Changing a nanobody against a PIN domain-containing protein from Alphaproteobacteria

Target sequence: MRCGVATSRPFFDTNVLVYLIASESARAQRSAAIMAAGGCVSVQVLNEFVSVTRRKQSLDWDAVEAWLDLFRSDLTVVPMTSETQARATAIARRRQINIYDATILAAAEQAGCDVVFTEDLQHGQVIGGLTIRNPFLDP

Starting nanobody, numbered sequentially along its chain: QVQLQESGGGLVQPGGSLRLSCAASGDIFDFLLTGWYRQSPGKQRELVATILVKFGLSHVYSVKGRFTISRENAKNAWYLQMNSLKPEDTGVYYCHALSSSGRLSWGQGTQVTVSS

All structures and shifts in binding described here come from prediction, not experiment.

1. The first variant changes the nanobody's phenylalanine 55 to isoleucine and serine 99 to aspartate. Phe55, in CDR2, lies against target Leu20, Ala28, Gln29 and Ala32; Ser99, in CDR3, has no steady partner. Computed binding goes down sharply. Ile55 reaches only target Ala32 and Asp99 stays free, so lost packing may contribute, though neither change is tested alone.

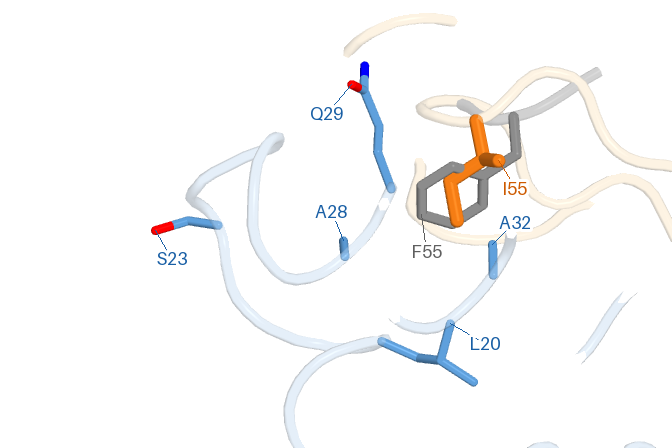
Phenylalanine 55 to isoleucine near target Leu20, Ala28, Gln29 and Ala32, with the old side chain gray, the new one orange and target residues blue. Throughout, dashed lines are the polar contacts of just the one model drawn; the text goes by what most predictions agree on, which may be fewer bonds.

2. Within CDR2, leucine 52 goes to asparagine, phenylalanine 55 to tryptophan and leucine 57 to arginine. Leu52 covers target Trp67 and Leu70, Phe55 sits by target Leu20 and Ala28, and Leu57 grazes target Ala32. The result is a large predicted loss, with no reliable placement. A polar amide probably suits the greasy surface poorly.

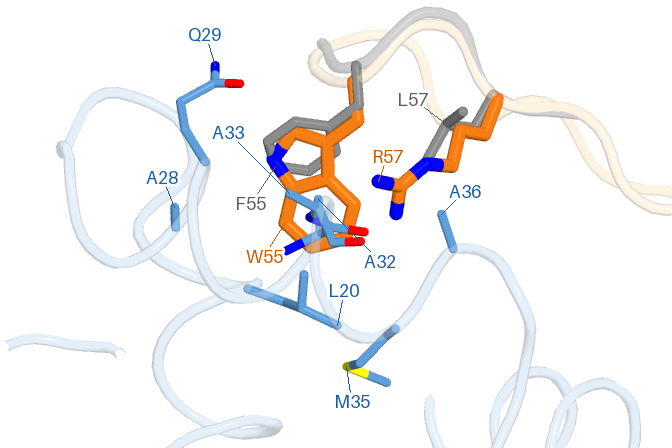
Phenylalanine 55 to tryptophan and leucine 57 to arginine, overlaid on the earlier pose near target Gln29, Ala32 and Ala36.

3. This variant changes valine 53 to leucine, phenylalanine 55 to isoleucine and glycine 102 to asparagine. Val53 has no lasting contact, Phe55 rests on the target helix around Ala28, and Gly102, in CDR3, skims target Leu59, Asp60 and Ala63. Computed binding goes up, and all three changes enter the baseline. Asn102 meets target Leu59 and hydrogen-bonds to target Trp67, plausibly outweighing contacts lost by nanobody Leu52, Tyr61 and Leu104. Leu53 stays free, and Ile55 again touches only target Ala32, so isoleucine there need not mean a loss.

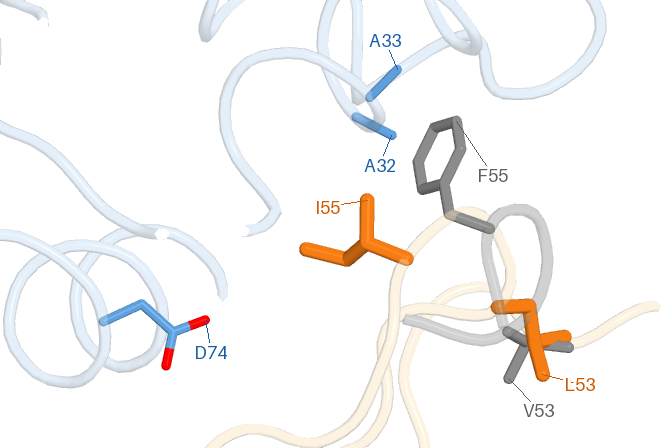
Phenylalanine 55 to isoleucine and valine 53 to leucine, with the old nanobody overlaid on the new pose near target Ala32 and Ala33.

4. Next come leucine 52 to glycine, leucine 98 to glutamate and serine 100 to arginine. Leu52 now touches target Leu20 and Trp67, Leu98 in CDR3 touches target Ala63 and Trp67, and Ser100 brushes target Ile21. Predicted binding falls steeply, and the complex is uncertain. Removing both leucines likely strips the nonpolar cover from target Trp67.

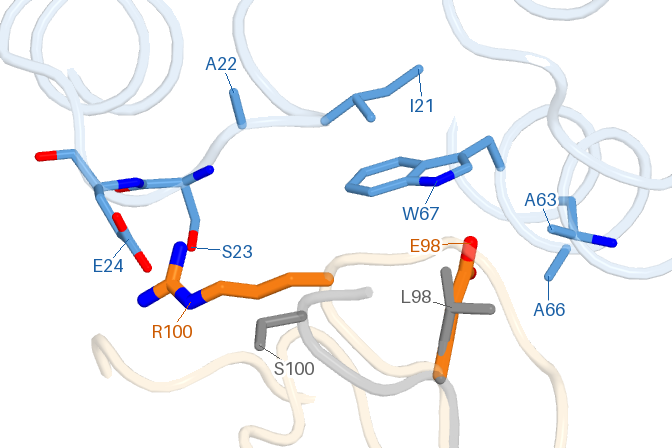
Leucine 98 to glutamate and serine 100 to arginine, overlaid on the earlier pose near target Ile21, Ala63 and Trp67.

5. The changes are leucine 32 to aspartate, isoleucine 55 to valine and histidine 59 to arginine. Leu32, in CDR1, contacts target Ile21, Ser23 and Trp67; Ile55 meets target Ala32; His59, in CDR2, just reaches target Asp74. There is a predicted loss. The pose shifts, Val55 spreads to target Ala28 and Gln29, and Arg59 gains a salt bridge with target Asp74. But Asp32 hardly touches target Trp67 and Asn102 loses its bond to that ring, which probably costs more.

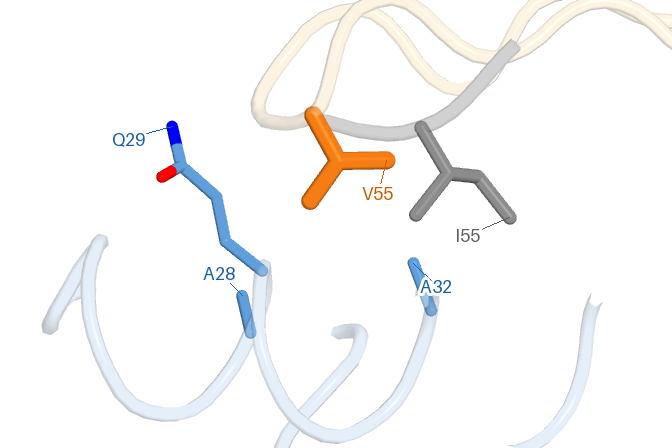
Isoleucine 55 to valine, with the old nanobody overlaid on the new pose near target Ala28, Gln29 and Ala32.

6. Threonine 50, serine 100 and asparagine 102 all go to arginine. Thr50, in CDR2, lightly touches target Leu70, Ser100 grazes target Ile21, and Asn102 bonds to target Trp67. Computed binding drops a long way, leaving no dependable pose. Long, charged side chains may fit these mostly nonpolar surroundings badly.

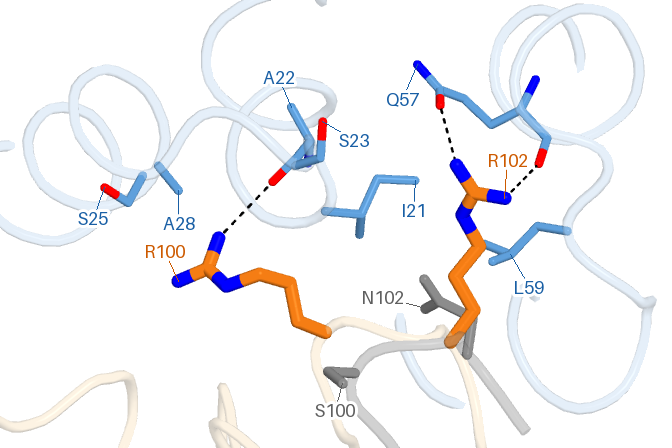
Asparagine 102 and serine 100 to arginine, near target Ile21, Ser23 and Leu59.

7. Here leucine 33 goes to tyrosine, leucine 52 to asparagine and lysine 54 to arginine. Leu33, in CDR1, lies on target Ala66 and Trp67, Leu52 on target Leu20 and Trp67, and Lys54 on target Ser23. A large predicted loss follows. Tyr33 meets target Trp67 and Leu70, and Arg54 bonds to the backbone of target Leu20 and Ala22. Asn52, however, holds no steady contact, making the missing leucine the likeliest cause.

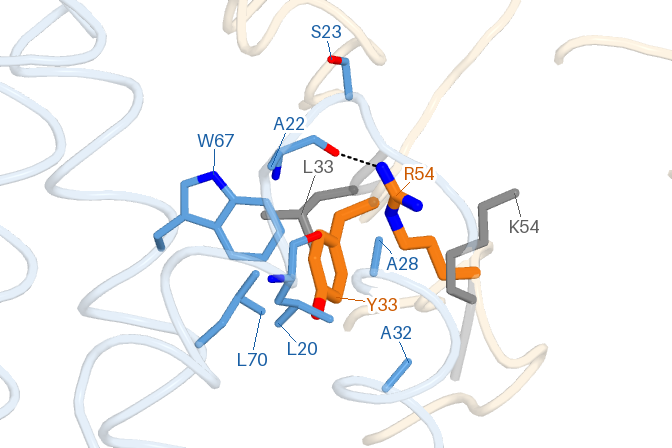
Lysine 54 to arginine and leucine 33 to tyrosine, near target Leu20, Ala22, Trp67 and Leu70.

8. This variant takes leucine 33 to alanine, leucine 98 to tyrosine and asparagine 102 to lysine. All three original residues touch target Trp67. Computed binding goes far down, and no convincing complex emerges. Shrinking one neighbor of the ring while enlarging the others probably spoils the fit.

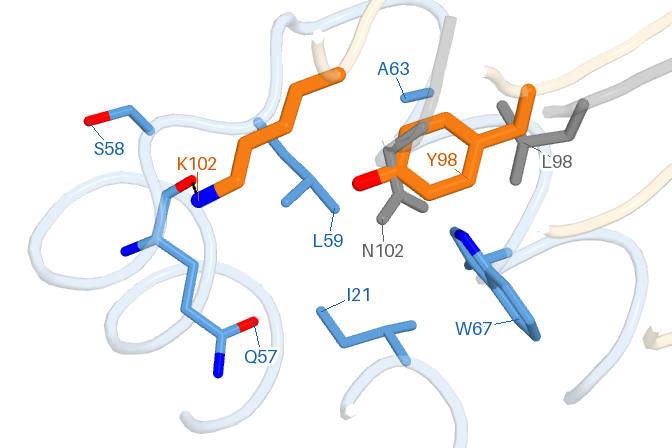
Asparagine 102 to lysine and leucine 98 to tyrosine, near target Leu59, Ala63 and Trp67.

9. Leucine 32 goes to phenylalanine, leucine 33 to isoleucine and threonine 50 to glycine. Both leucines flank target Trp67, while Thr50 skims target Leu70. The variant shows a predicted loss. Ile33 trades target Ala66 for Leu70 and Ile55 gains contacts, but Phe32 keeps only target Trp67 and Gly50 has no stable partner. The rigid ring or the gap at position 50 could be responsible.

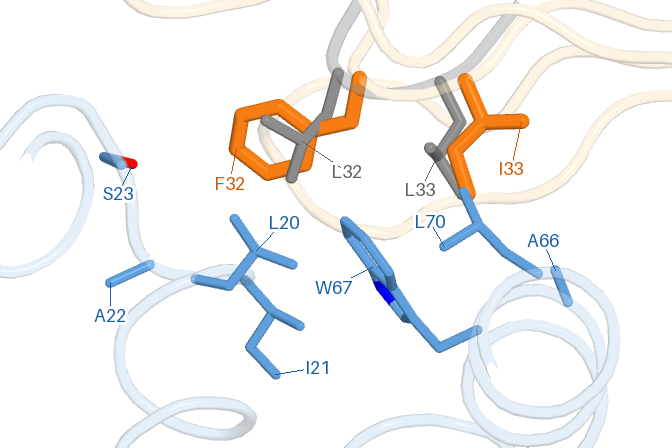
Leucine 32 to phenylalanine and leucine 33 to isoleucine, near target Ile21, Trp67 and Leu70.

10. The pair here is leucine 32 to methionine and asparagine 102 to aspartate. Leu32 spans target Ile21, Ser23 and Trp67, and Asn102 touches target Leu59 and Trp67. The predicted loss is large and the pose unresolved. Aspartate keeps asparagine's shape but adds a charge and cannot donate a side-chain hydrogen bond, which may matter here.

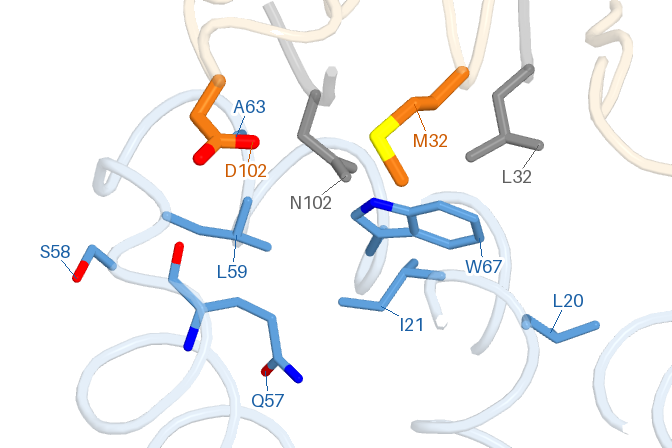
Asparagine 102 to aspartate and leucine 32 to methionine, near target Ile21, Leu59 and Trp67.

11. Leucines 32 and 52 both go to alanine, and asparagine 102 to aspartate. Each original side chain contacts target Trp67. Computed binding falls heavily, with no trustworthy placement. The alanines are probably too short to cover the ring, compounding any cost of the charge.

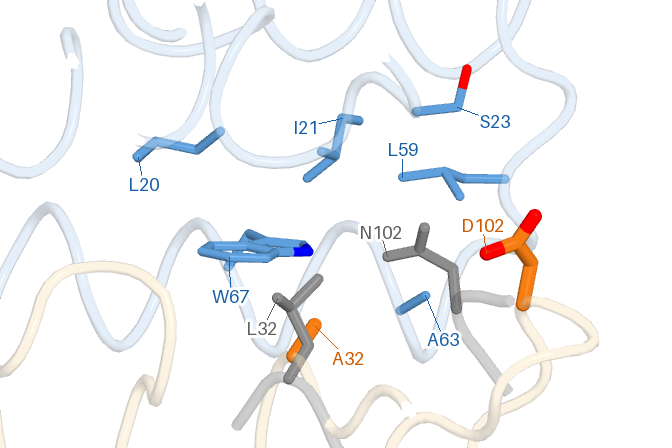
Asparagine 102 to aspartate and leucine 32 to alanine, near target Ile21, Leu59 and Trp67.

12. This variant combines leucine 32 to aspartate with lysine 54 to proline. Both original residues touch target Ser23, and Leu32 also meets target Ile21 and Trp67. It suffers a large predicted loss. Asp32 hydrogen-bonds to target Ser23 but leaves the nonpolar residues, and Pro54 scarcely reaches that serine. The new bond seems a poor trade for the packing, and proline may also constrain CDR2.

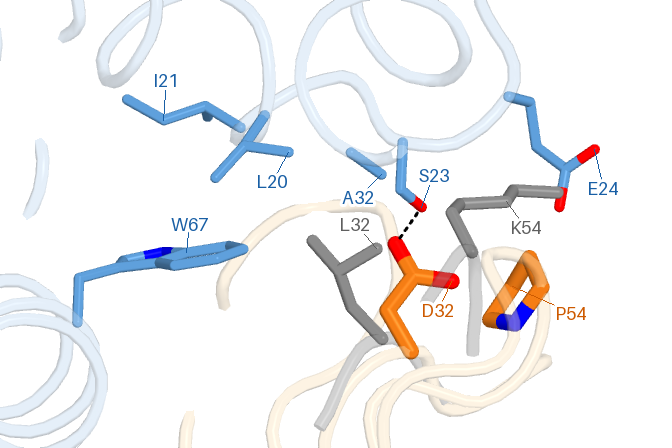
Leucine 32 to aspartate and lysine 54 to proline, near target Ile21, Ser23 and Trp67.

13. Leucines 32 and 98, which both lie against target Trp67, go to tryptophan. Computed binding goes down markedly, and the nanobody finds no credible position. Both replacements are hydrophobic, so their bulk is the more likely problem.

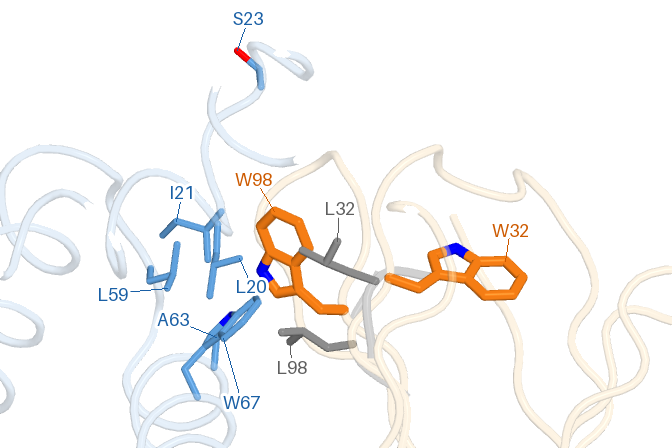
Leucines 32 and 98 to tryptophan, near target Ile21, Ala63 and Trp67.

14. The changes are leucine 32 to threonine, leucine 52 to isoleucine and leucine 104 to tryptophan. The first two leucines border target Trp67; Leu104, in CDR3, rests on target Asp62. The outcome is a large predicted loss without a settled pose. Branching close to the backbone at 32 and 52, or bulk at 104, may disturb the fit.

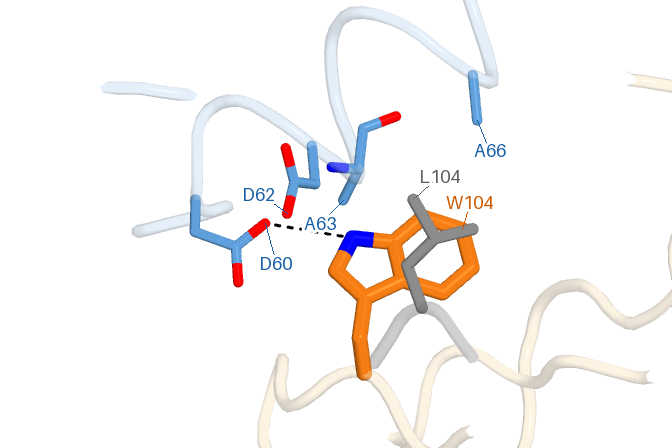
Leucine 104 to tryptophan, near target Asp62, Ala63 and Ala66.

15. Leucine 32 goes to methionine and serine 99 to aspartate. Leu32 contacts target Ile21, Ser23 and Trp67, while Ser99 has no regular partner. This brings a predicted gain, and both changes join the baseline. Met32 retains only target Trp67, Asp99 stays free, and nanobody Lys54 gains a hydrogen bond to the backbone of target Ala22. These contacts do not clearly explain the gain, but methionine's presence points to Asp102 as the trouble in variant 10.

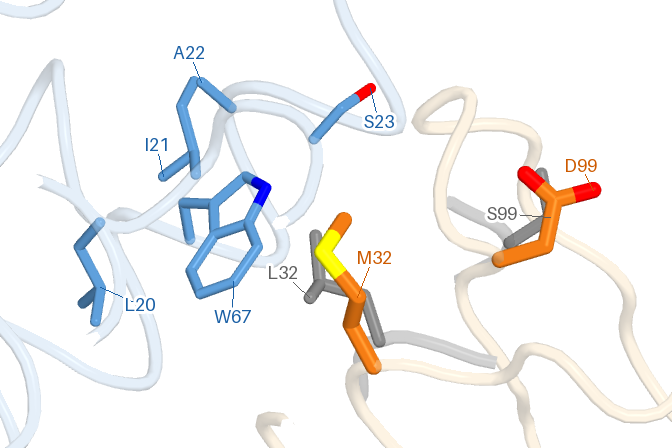
Leucine 32 to methionine and serine 99 to aspartate, near target Ile21, Ala22 and Trp67.

16. This variant changes leucine 33 to isoleucine, isoleucine 55 to valine and leucine 57 to isoleucine. In the baseline these touch, respectively, target Trp67, target Glu24, and target Ala32 and Ala33. Computed binding is about level, so the baseline stands. Ile33 adds target Leu70, Val55 moves to target Gln29, and Ile57 keeps only target Ala32; the small exchanges may cancel.

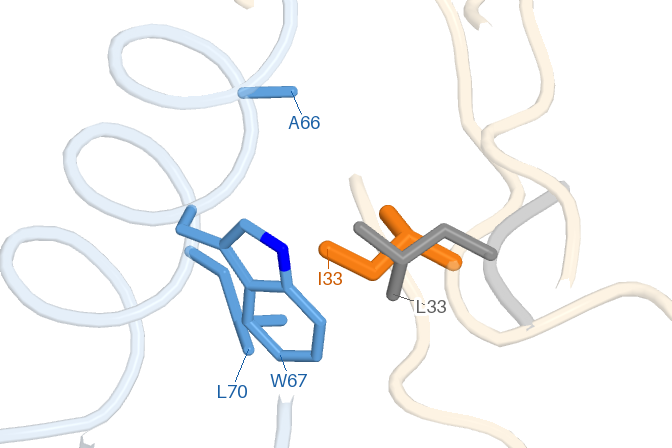
Leucine 33 to isoleucine, near target Ala66, Trp67 and Leu70.

17. Threonine 34, in CDR1, goes to leucine and serine 101, in CDR3, to aspartate. Neither original residue steadily touches the target. Predicted binding is essentially unchanged, and the changes are dropped. The replacements also lack lasting contacts, which probably explains the tolerance.

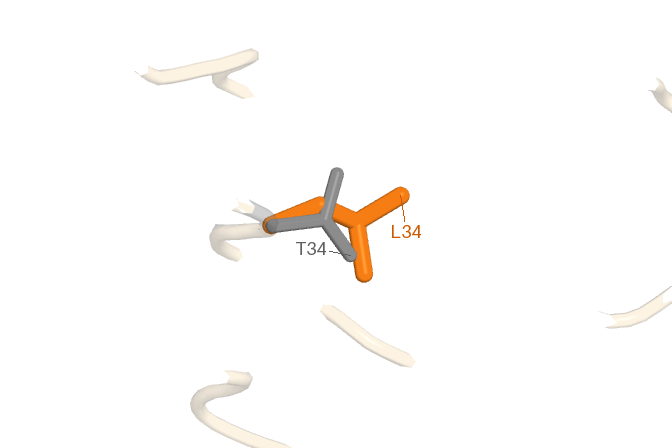
Threonine 34 to leucine, with no target residue close enough to draw.

18. The changes are leucine 33 to valine, threonine 50 to tyrosine and leucine 57 to isoleucine. Leu33 touches target Trp67, Thr50 grazes target Leu70, and Leu57 lies on target Ala32 and Ala33. Computed binding goes up, and all three are kept. Val33 adds target Leu70 and Ile57 adds target Gln29. Tyr50 lays its ring on target Leu70 and hydrogen-bonds to target Asp74. Since similar changes at 33 and 57 appeared in the neutral variant 16, tyrosine is the likeliest contributor, though it is not isolated.

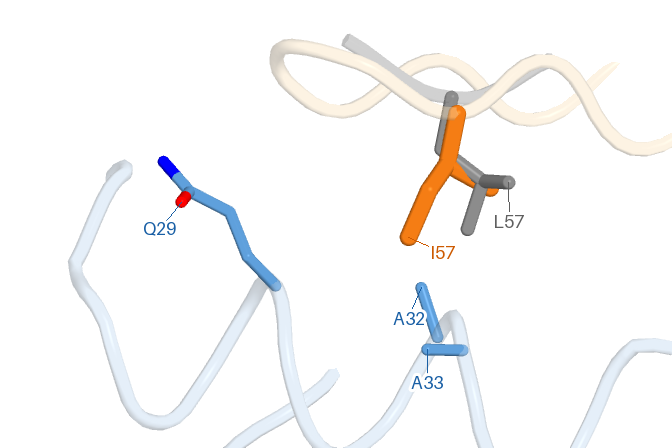
Leucine 57 to isoleucine, near target Gln29, Ala32 and Ala33.

The best design combines variants 3, 15 and 18, with a confidently modelled interface and a large predicted gain over the start: QVQLQESGGGLVQPGGSLRLSCAASGDIFDFMVTGWYRQSPGKQRELVAYILLKIGISHVYSVKGRFTISRENAKNAWYLQMNSLKPEDTGVYYCHALDSSNRLSWGQGTQVTVSS

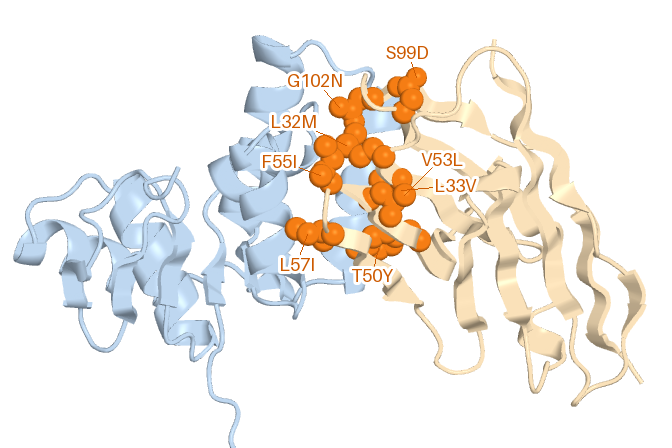
The final complex, with the target pale blue, the nanobody pale orange and side chains that differ from the start as orange spheres.

The predictions favor a snug aliphatic cover around target Trp67 and neighboring Leu20, Ile21 and Leu70. The nanobody supplies it with methionine or leucine at 32, valine, leucine or isoleucine at 33, and leucine at 52 and 98. Neutral Asn102 adds a hydrogen bond to the target's ring.

Around this core, the favored side chains combine packing with hydrogen bonds. Nanobody Tyr50, His59 and Tyr61 gather at target Asp74, framework Tyr37 meets target Asp69, and Lys54 bonds to the target backbone at Leu20 and Ala22. Aliphatic residues at nanobody positions 55, 57 and 104 cover the edges.

The predictions argue against replacing the nanobody's Leu52 or Leu98, placing charge at 32 or 102, or crowding target Trp67 with aromatic rings, although these changes were always tested alongside others. New polar bonds at the rim do not appear to repay lost packing in the core.